Design review of an antibody Fv against a LytTR family regulator

The binder covers a patch of strands and loops, with a helix alongside, on a LytTR family transcriptional regulator from Bacteroidota. The patch mixes aromatic and aliphatic side chains with positively charged ones. All structures and outcomes here are model predictions, plausible but never measured.

Target, possibly a single domain: MYTFNNQEFLLFKKLEYIESVCDPDQFFRMNRQMLINRLAILSFEPYFNRKIVLQLKINLDEAAVVSRLKVSPFKDWLES

Starting Fv: VH: QVQLVQSGGGLVKPGGSLRLSCAASGFTFDTGGMSWIRQAPGKGLEWVSDIDLLDDSIEYADFVKGRLTISRDNVKNSMYLHMNSLRVEDTAVYYCARHEGLRAVWGQGTLVTVSA VL: EIVMTQSPGTLSLSPGETATLSCRASQMIDSDYLAWYQQRRGQAPRLLIYGASTRDTDTPDRFRGSGSGTDFILTISRLEPEDFAVYYCQYHEGAPGTFGQGTKLEIK

The two are predicted to dock like this:
């Protein structure tokens, strides 16, 4: 599921429900519109205003930006 | 290549209004950070505002007090600074800047003169 | 609120000499977001150094940034005539993007 349809998570209005049923070791809510699987992440780099942008194994129409408040939890999650 | 071409400056009386333009090329105008910075004649650089083009989040310096506002036009790949209730102390060269990670590219600057 | 203080205000040197410009933050900052700008007379500022020590692509290697925490240094070796300009440090992790007041490097 995860590797084929990351963009479909961007279209769901009720992303908080999907997040609540996903394995938190494998999925992370990076912003209001994106839930990402650990395996899709290649790297990350500085973006703007304390945020970071992810490089993903898949191509998205939109930049994969981790929201400011999620940056520290994201880095902790990647290390776990 | 990122390029920023500025326009819209000029002479206005105190209390007047202007709109500054920052036309962008060489990047997609739907993501990334941009800034306004100003420099009064003979003075240093002063940060004015930031916008994140991805989500339209905007921050202003305290001195702005709602008198300067940012907008954007994705069709024209342009950012604007709407200046209202202008004061003599707002006289400055206004620069726009585009952030590329930790790097930044600046426009050429636009002079705004506020005098009676 | 973080204040960036540059010293000296004016530095008078001759071509071929070495300039040392100081930038001090009022509290500990993340050096990744410390930048140095050059502004020649009548021109827009140009990024020289980002991340406290990383030269931008067009920055000559005679420009060297160093420091961390609260104390940052820009060193310009073998000064060329075009290096006589105003230099600004900036801290811009998020808003506000705070500039120092500048150091004017002038020809003696």
């Amino acid at each position: 599921m995860y590797t084929f349809n990351n963009q479909e998570f961007l279209l769901f209005k009720k992303l908080e429900y999907i997040e609540s049923v996903c394995d938190p070791d494998q999925f992370f809510r990076m912003n209001r519109q994106m839930l990402i699987n650990r395996l899709a992440i290649l790297s990350f780099e500085p973006y703007f205003n304390r945020k970071i942008v992810l490089q993903l194994k898949i191509n998205l129409d939109e930049a994969a930006v981790v929201s400011r408040l999620k940056v520290s939890p994201f880095k902790d999650w990647l290390e776990s | 290549q990122v390029q920023l071409v500025q326009s819209g400056g000029g002479l206005v009386k105190p209390g007047g209004s202007l709109r500054l333009s920052c036309a962008a090329s060489g990047f997609t105008f739907d993501t990334g950070g941009m800034s306004w910075i100003r420099q009064a004649p003979g003075k240093g650089l002063e940060w004015v505002s930031d916008i994140d083009l991805l989500d339209d989040s905007i921050e202003y310096a305290d001195f702005v007090k709602g008198r300067l506002t940012i907008s954007r036009d994705n069709v024209k790949n342009s950012m604007y600074l709407h200046m209202n209730s202008l004061r003599v102390e707002d006289t400055a060269v206004y620069y726009c800047a585009r952030h590329e990670g930790l790097r930044a590219v600046w426009g050429q600057g636009t002079l705004v003169t506020v005098s009676a | 609120e973080i204040v960036m203080t540059q010293s000296p205000g004016t530095l008078s040197l001759s071509p071929g000499e070495t300039a040392t410009l100081s930038c001090r933050a009022s509290q500990m900052i993340d050096s990744d977001y410390l930048a140095w700008y050059q502004q020649r007379r009548g021109q827009a500022p140009r990024l020289l150094i980002y991340g406290a020590s990383t030269r931008d692509t067009d920055t000559p290697d005679r420009f060297r940034g160093s420091g961390s925490g609260t104390d940052f240094i820009l060193t310009i070796s073998r000064l060329e005539p075009e290096d006589f300009a105003v230099y600004y440090c900036q801290y811009h992790e998020g808003a506000p993007g705070t500039f120092g007041q500048g150091t004017k490097l002038e020809i003696k």

Binder residues carry H: or L: for the heavy or light chain, target residues have no prefix, and numbering is sequential along each chain. Initially, H:D52 and H:D55 form salt bridges with K51, H:D50 and H:H99 rest against F48, and L:E93 bonds to R50 backbone to backbone. Each candidate is compared with the parent, the best design so far.

Were the binder to take on H:S57→T + H:G101→Y + L:T54→N, the predicted result would be a loss of binding. The tyrosine lies against Y47 and V53, where glycine only grazed P46 and Y47, and L:Y33 gains contact with P46. H:57 remains peripheral and L:54 stays off the target. These contacts do not explain the loss.

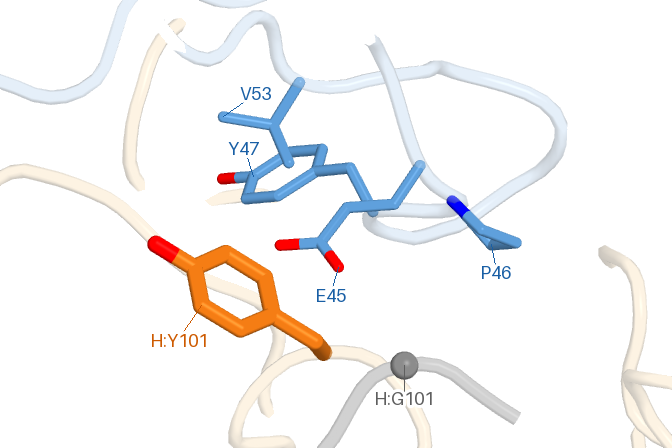
H:G101→Y near E45, P46, Y47 and V53, with the old side chain gray, the new one orange and target residues blue. Dashes in these pictures mark polar contacts in a single prediction; the discussion ignores those that don't recur across predictions.

In terms of predicted binding, H:G101→Y + H:A104→S + L:D32→N is an improvement and becomes the parent. The tyrosine again meets Y47 and V53, now adding a backbone hydrogen bond with F48. L:N32 reaches P46, while H:S104 makes no lasting contact. The pose shifts: H:T31 and H:G32 bond to K51 through backbone atoms, H:G32 and H:D52 lose their bonds to Y47, and H:D50 leaves F48. No single mutation can take the credit.

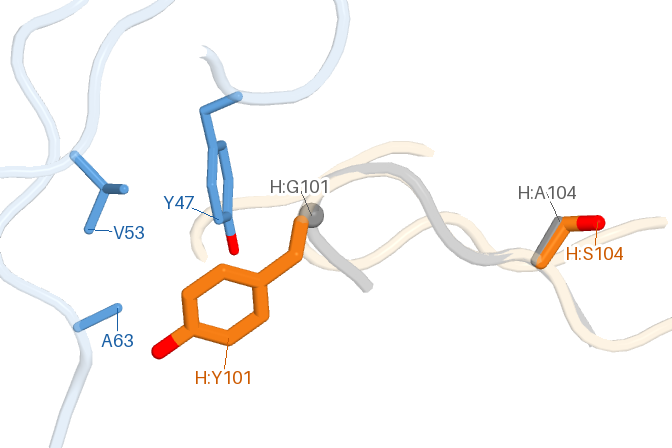
H:G101→Y and H:A104→S near Y47, V53 and A63, with the old binder laid onto the new pose.

Provided H:D52→S + H:S57→K + H:Y101→K is present, the modelled hold on the target loosens sharply. The candidate cannot be placed reliably. It gives up the aspartate that bonds to N49 and pairs with K51, along with the ring on Y47 and V53. Adding lysines near a basic surface may compound the loss.

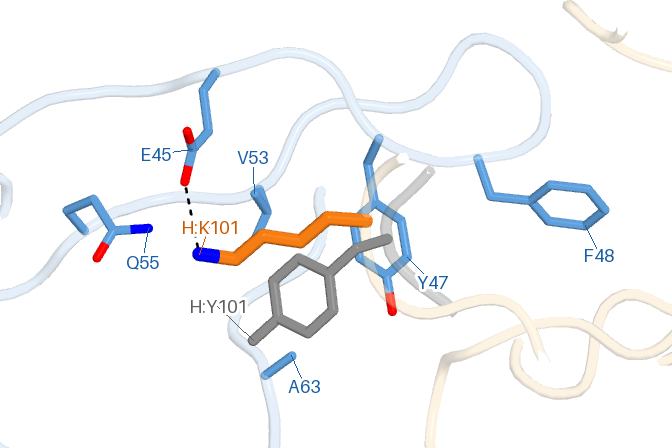
H:Y101→K near Y47, F48 and V53.

Should H:F29→Y + H:L54→Y + H:Y101→F be made, predicted recognition deteriorates severely. Again no dependable pose emerges. In the parent, H:F29 touches Q33 and E62, H:L54 sits against N31, V65 and S67, and H:Y101 covers Y47. Leucine to tyrosine is the largest change in shape, but its effect is not isolated here.

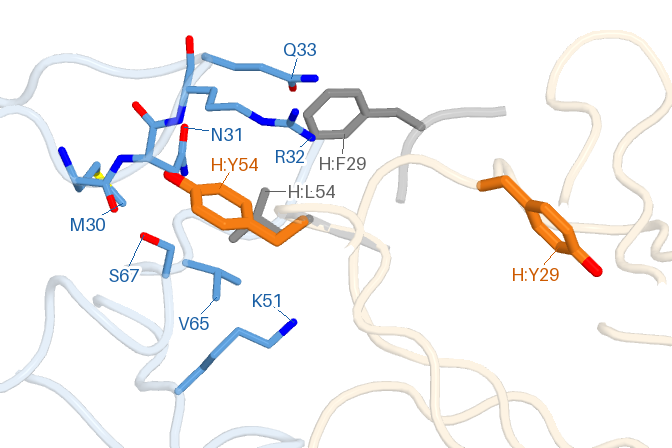
H:L54→Y and H:F29→Y near N31, R32, Q33 and V65, with the candidate laid onto the parent's pose.

The H:F29→S candidate is predicted to bind more strongly than the parent and replaces it. Serine abandons the ring's contacts with Q33 and E62, and L:E93 loses a backbone bond with N49. Lost contacts do not explain a gain, though the smaller residue may let CDR-H1 settle more comfortably.

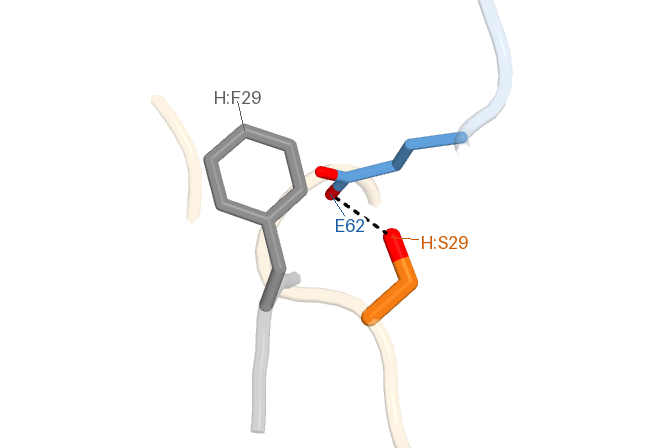
H:F29→S near E62, with the old binder laid onto the new pose.

Were the binder to adopt H:T31→F + H:Y101→G + L:E93→S, binding would be expected to fall. H:F31 reaches Q33 and E62 but loses threonine's hydrogen bond and packing with Y47. Glycine keeps the backbone bond with F48 and adds one to Y47, yet cannot cover Y47 and V53. L:S93 still bonds to R50, while the salt bridge from H:D56 to R32 disappears. Leaving Y47 less covered is a plausible cause.

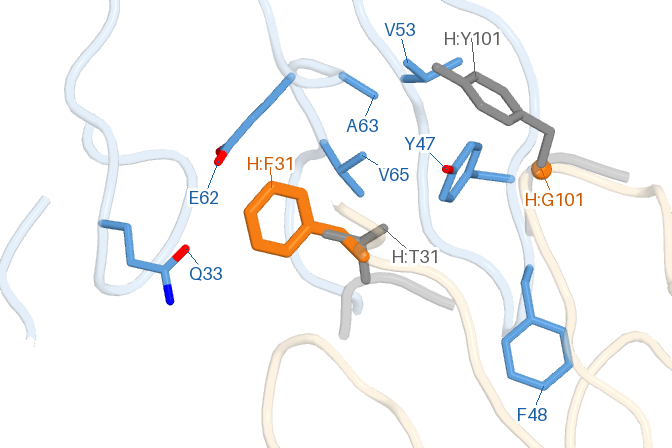
H:T31→F and H:Y101→G near Q33, Y47, V53 and E62.

For predicted binding, H:H99→L is a large step backward. Leucine still contacts F48, and new backbone bonds form to Y47 and N49, but H:G32 loses K51 and H:L102 leaves P46. Histidine's flat, polar ring may position the surrounding loops in a way leucine cannot.

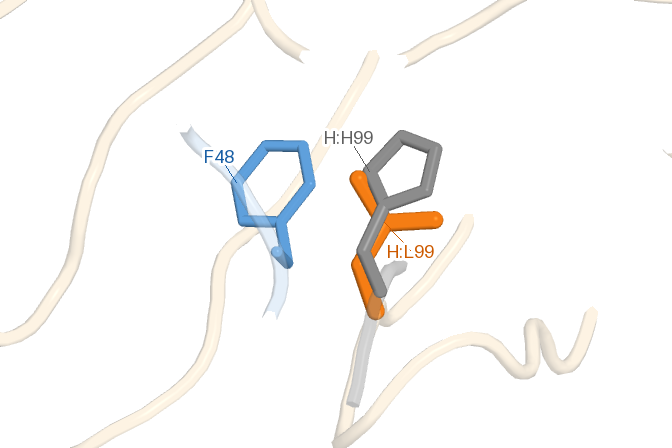
H:H99→L beside F48.

With L:Y33→K present, the computed grip loosens greatly. Tyrosine hydrogen-bonds to the backbone of Y47, whereas lysine merely brushes Y47 and R50, and L:N32 loses P46. A flexible, positive side chain near R50 is probably a poor substitute for a hydroxyl held on a rigid ring.

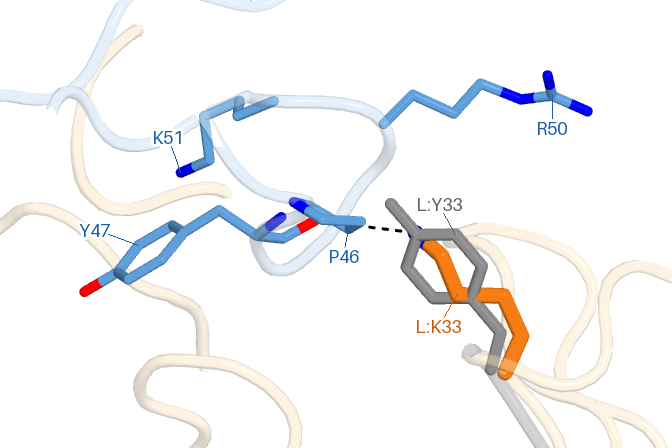
L:Y33→K near P46, Y47, R50 and K51.

Should H:S57→T be made, predicted recognition continues essentially unaltered, and the parent stays. Serine's hydrogen bond to R68 gives way to a glancing contact, which suggests that this bond contributes little.

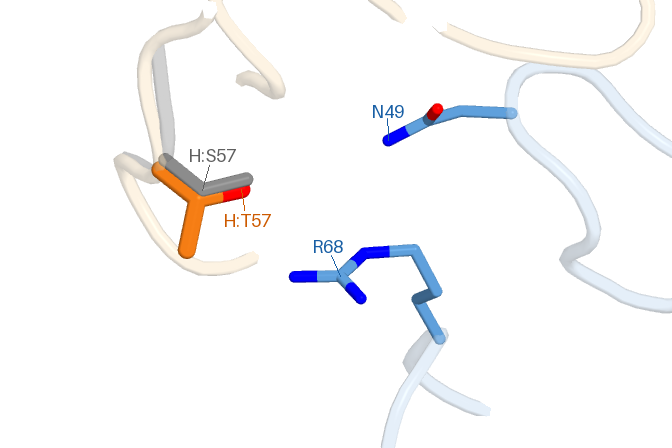
H:S57→T near N49 and R68.

The candidate carrying H:S57→I + H:Y101→D + L:Y33→H has weaker modelled binding than the parent. Isoleucine leans on R68 without a hydrogen bond. Aspartate retains contact with Y47 but loses V53 and the F48 backbone bond, and histidine does not reproduce the bond from L:Y33 to Y47. New interactions, including a salt bridge from H:E59 to R68, apparently fail to compensate.

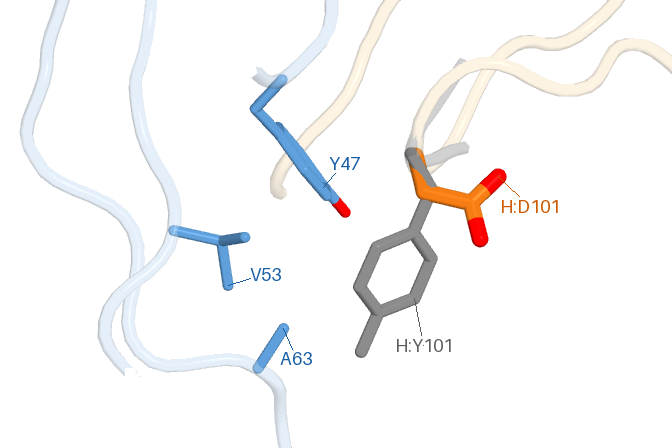
H:Y101→D near Y47, V53 and A63.

Were L:A95→G introduced, the expected result would be no real change in binding, so it is not carried forward. Alanine only skims N49, and glycine skims N49 and R50. The methyl group seems dispensable at this edge of the interface.

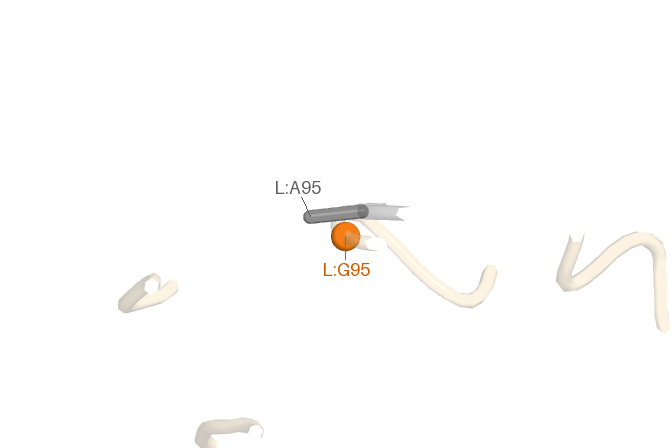
L:A95→G, with no target residue close enough to draw.

In terms of computed binding, H:L54→F falls far behind the parent. The ring keeps N31 and S67 but trades V65 for K51. Meanwhile H:G32 loses its bond to K51, H:D52 no longer lies against that lysine, and H:D56 loses its salt bridge with R32. The larger side chain appears to displace its neighbors.

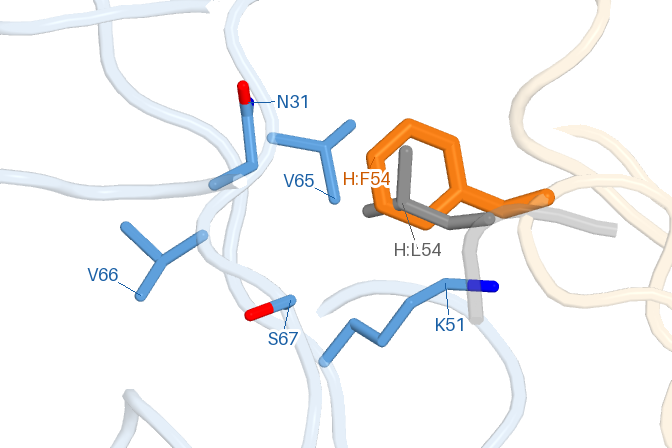
H:L54→F near N31, K51, V65 and S67.

Provided H:S29→F + H:Y101→G + L:G94→S is present, the predicted hold weakens markedly. The restored phenylalanine finds no stable contact, and glycine keeps the F48 backbone bond while uncovering Y47 and V53. L:S94 gains a hydrogen bond to R50, which probably cannot offset the heavy-chain changes, although their shares are unresolved.

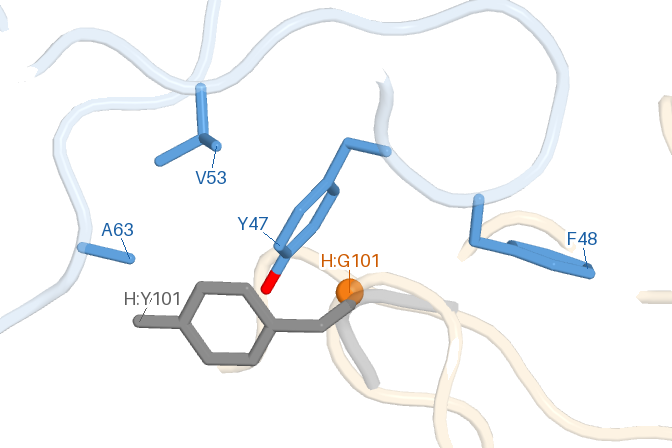
H:Y101→G near Y47, F48 and V53.

Should H:L54→Y be made alone, modelled recognition deteriorates steeply. Tyrosine bonds to the backbone of R32 but leaves V65, and H:G32, H:D52 and H:D56 lose the same interactions as with phenylalanine. Both rings thus point to a site that suits a compact, branched side chain.

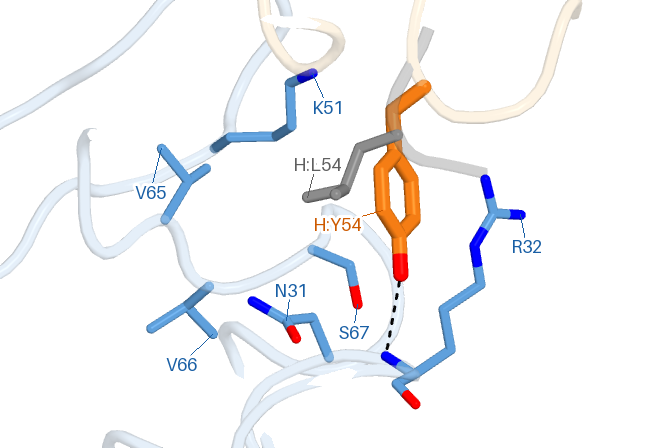
H:L54→Y near N31, R32, K51, V65 and S67.

The L:N32→L candidate is predicted to bind far more weakly than the parent. Leucine touches P46 as asparagine does, but neighboring L:Y33 loses its bond to the Y47 backbone. That bond also disappears with lysine or histidine at L:33, and the polar asparagine may help keep the tyrosine aligned.

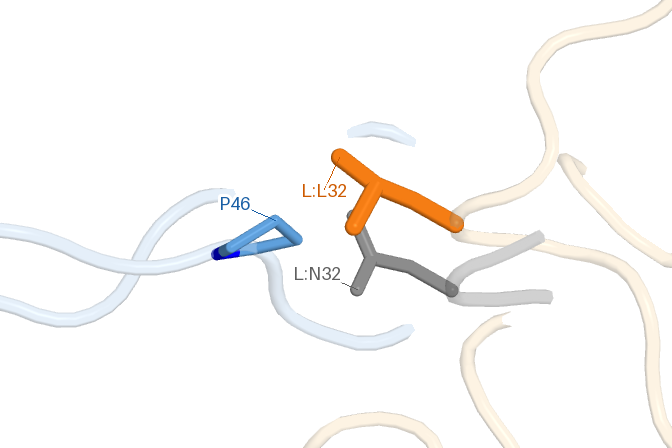
L:N32→L beside P46.

Were the binder to take on H:I51→Y, predicted binding would be about unchanged, and the parent stands. Isoleucine only grazes F48, tyrosine has no persistent target contact, and H:L54 picks up K51. This position seems to contribute little directly.

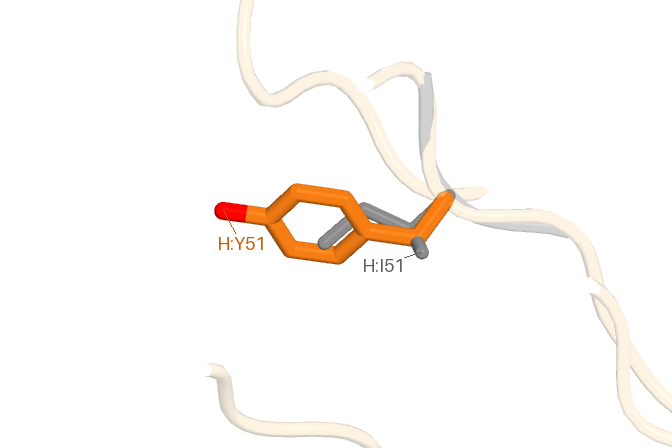
H:I51→Y, with no target residue close enough to draw.

The best design overall carries H:F29→S + H:G101→Y + H:A104→S + L:D32→N. It is predicted to bind far better than the starting Fv, with moderate confidence in the modelled interface.

Final sequence: VH: QVQLVQSGGGLVKPGGSLRLSCAASGFTSDTGGMSWIRQAPGKGLEWVSDIDLLDDSIEYADFVKGRLTISRDNVKNSMYLHMNSLRVEDTAVYYCARHEYLRSVWGQGTLVTVSA VL: EIVMTQSPGTLSLSPGETATLSCRASQMIDSNYLAWYQQRRGQAPRLLIYGASTRDTDTPDRFRGSGSGTDFILTISRLEPEDFAVYYCQYHEGAPGTFGQGTKLEIK

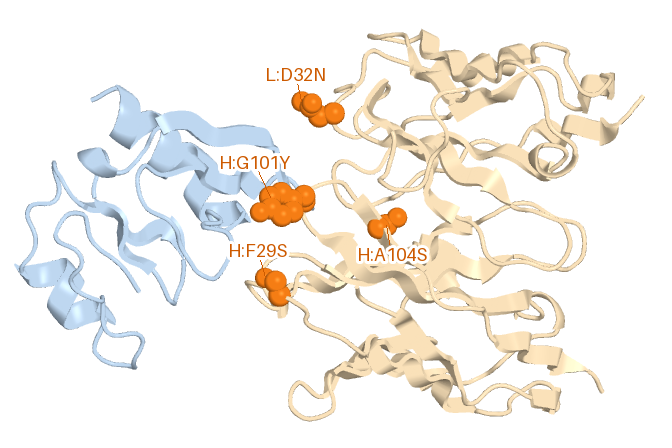
The final complex, with the target pale blue, the binder pale orange and side chains that differ from the start shown as orange spheres.

The predictions favor a binder built around the target's stretch from P46 to K51. Single mutations give the clearest support for histidine at H:99 against F48, tyrosine at L:33 bonding to the Y47 backbone, asparagine at L:32 beside P46, and leucine at H:54 against N31, V65 and S67. They also favor a small serine over phenylalanine at H:29.

Tyrosine at H:101 over Y47 and V53, threonine at H:31 against Y47 and aspartate at H:52 on K51 look worth keeping, though they change only in combinations. H:D55 and H:D56 complement R68 and R32 and are never varied. H:51, H:57 and L:95 tolerate the single substitutions tried.

The predictions argue against rings at H:54, leucine at H:99 or L:32, and lysine at L:33 near the basic surface. A new contact is seldom worth having if it disturbs the existing bonds to Y47, K51 and R32.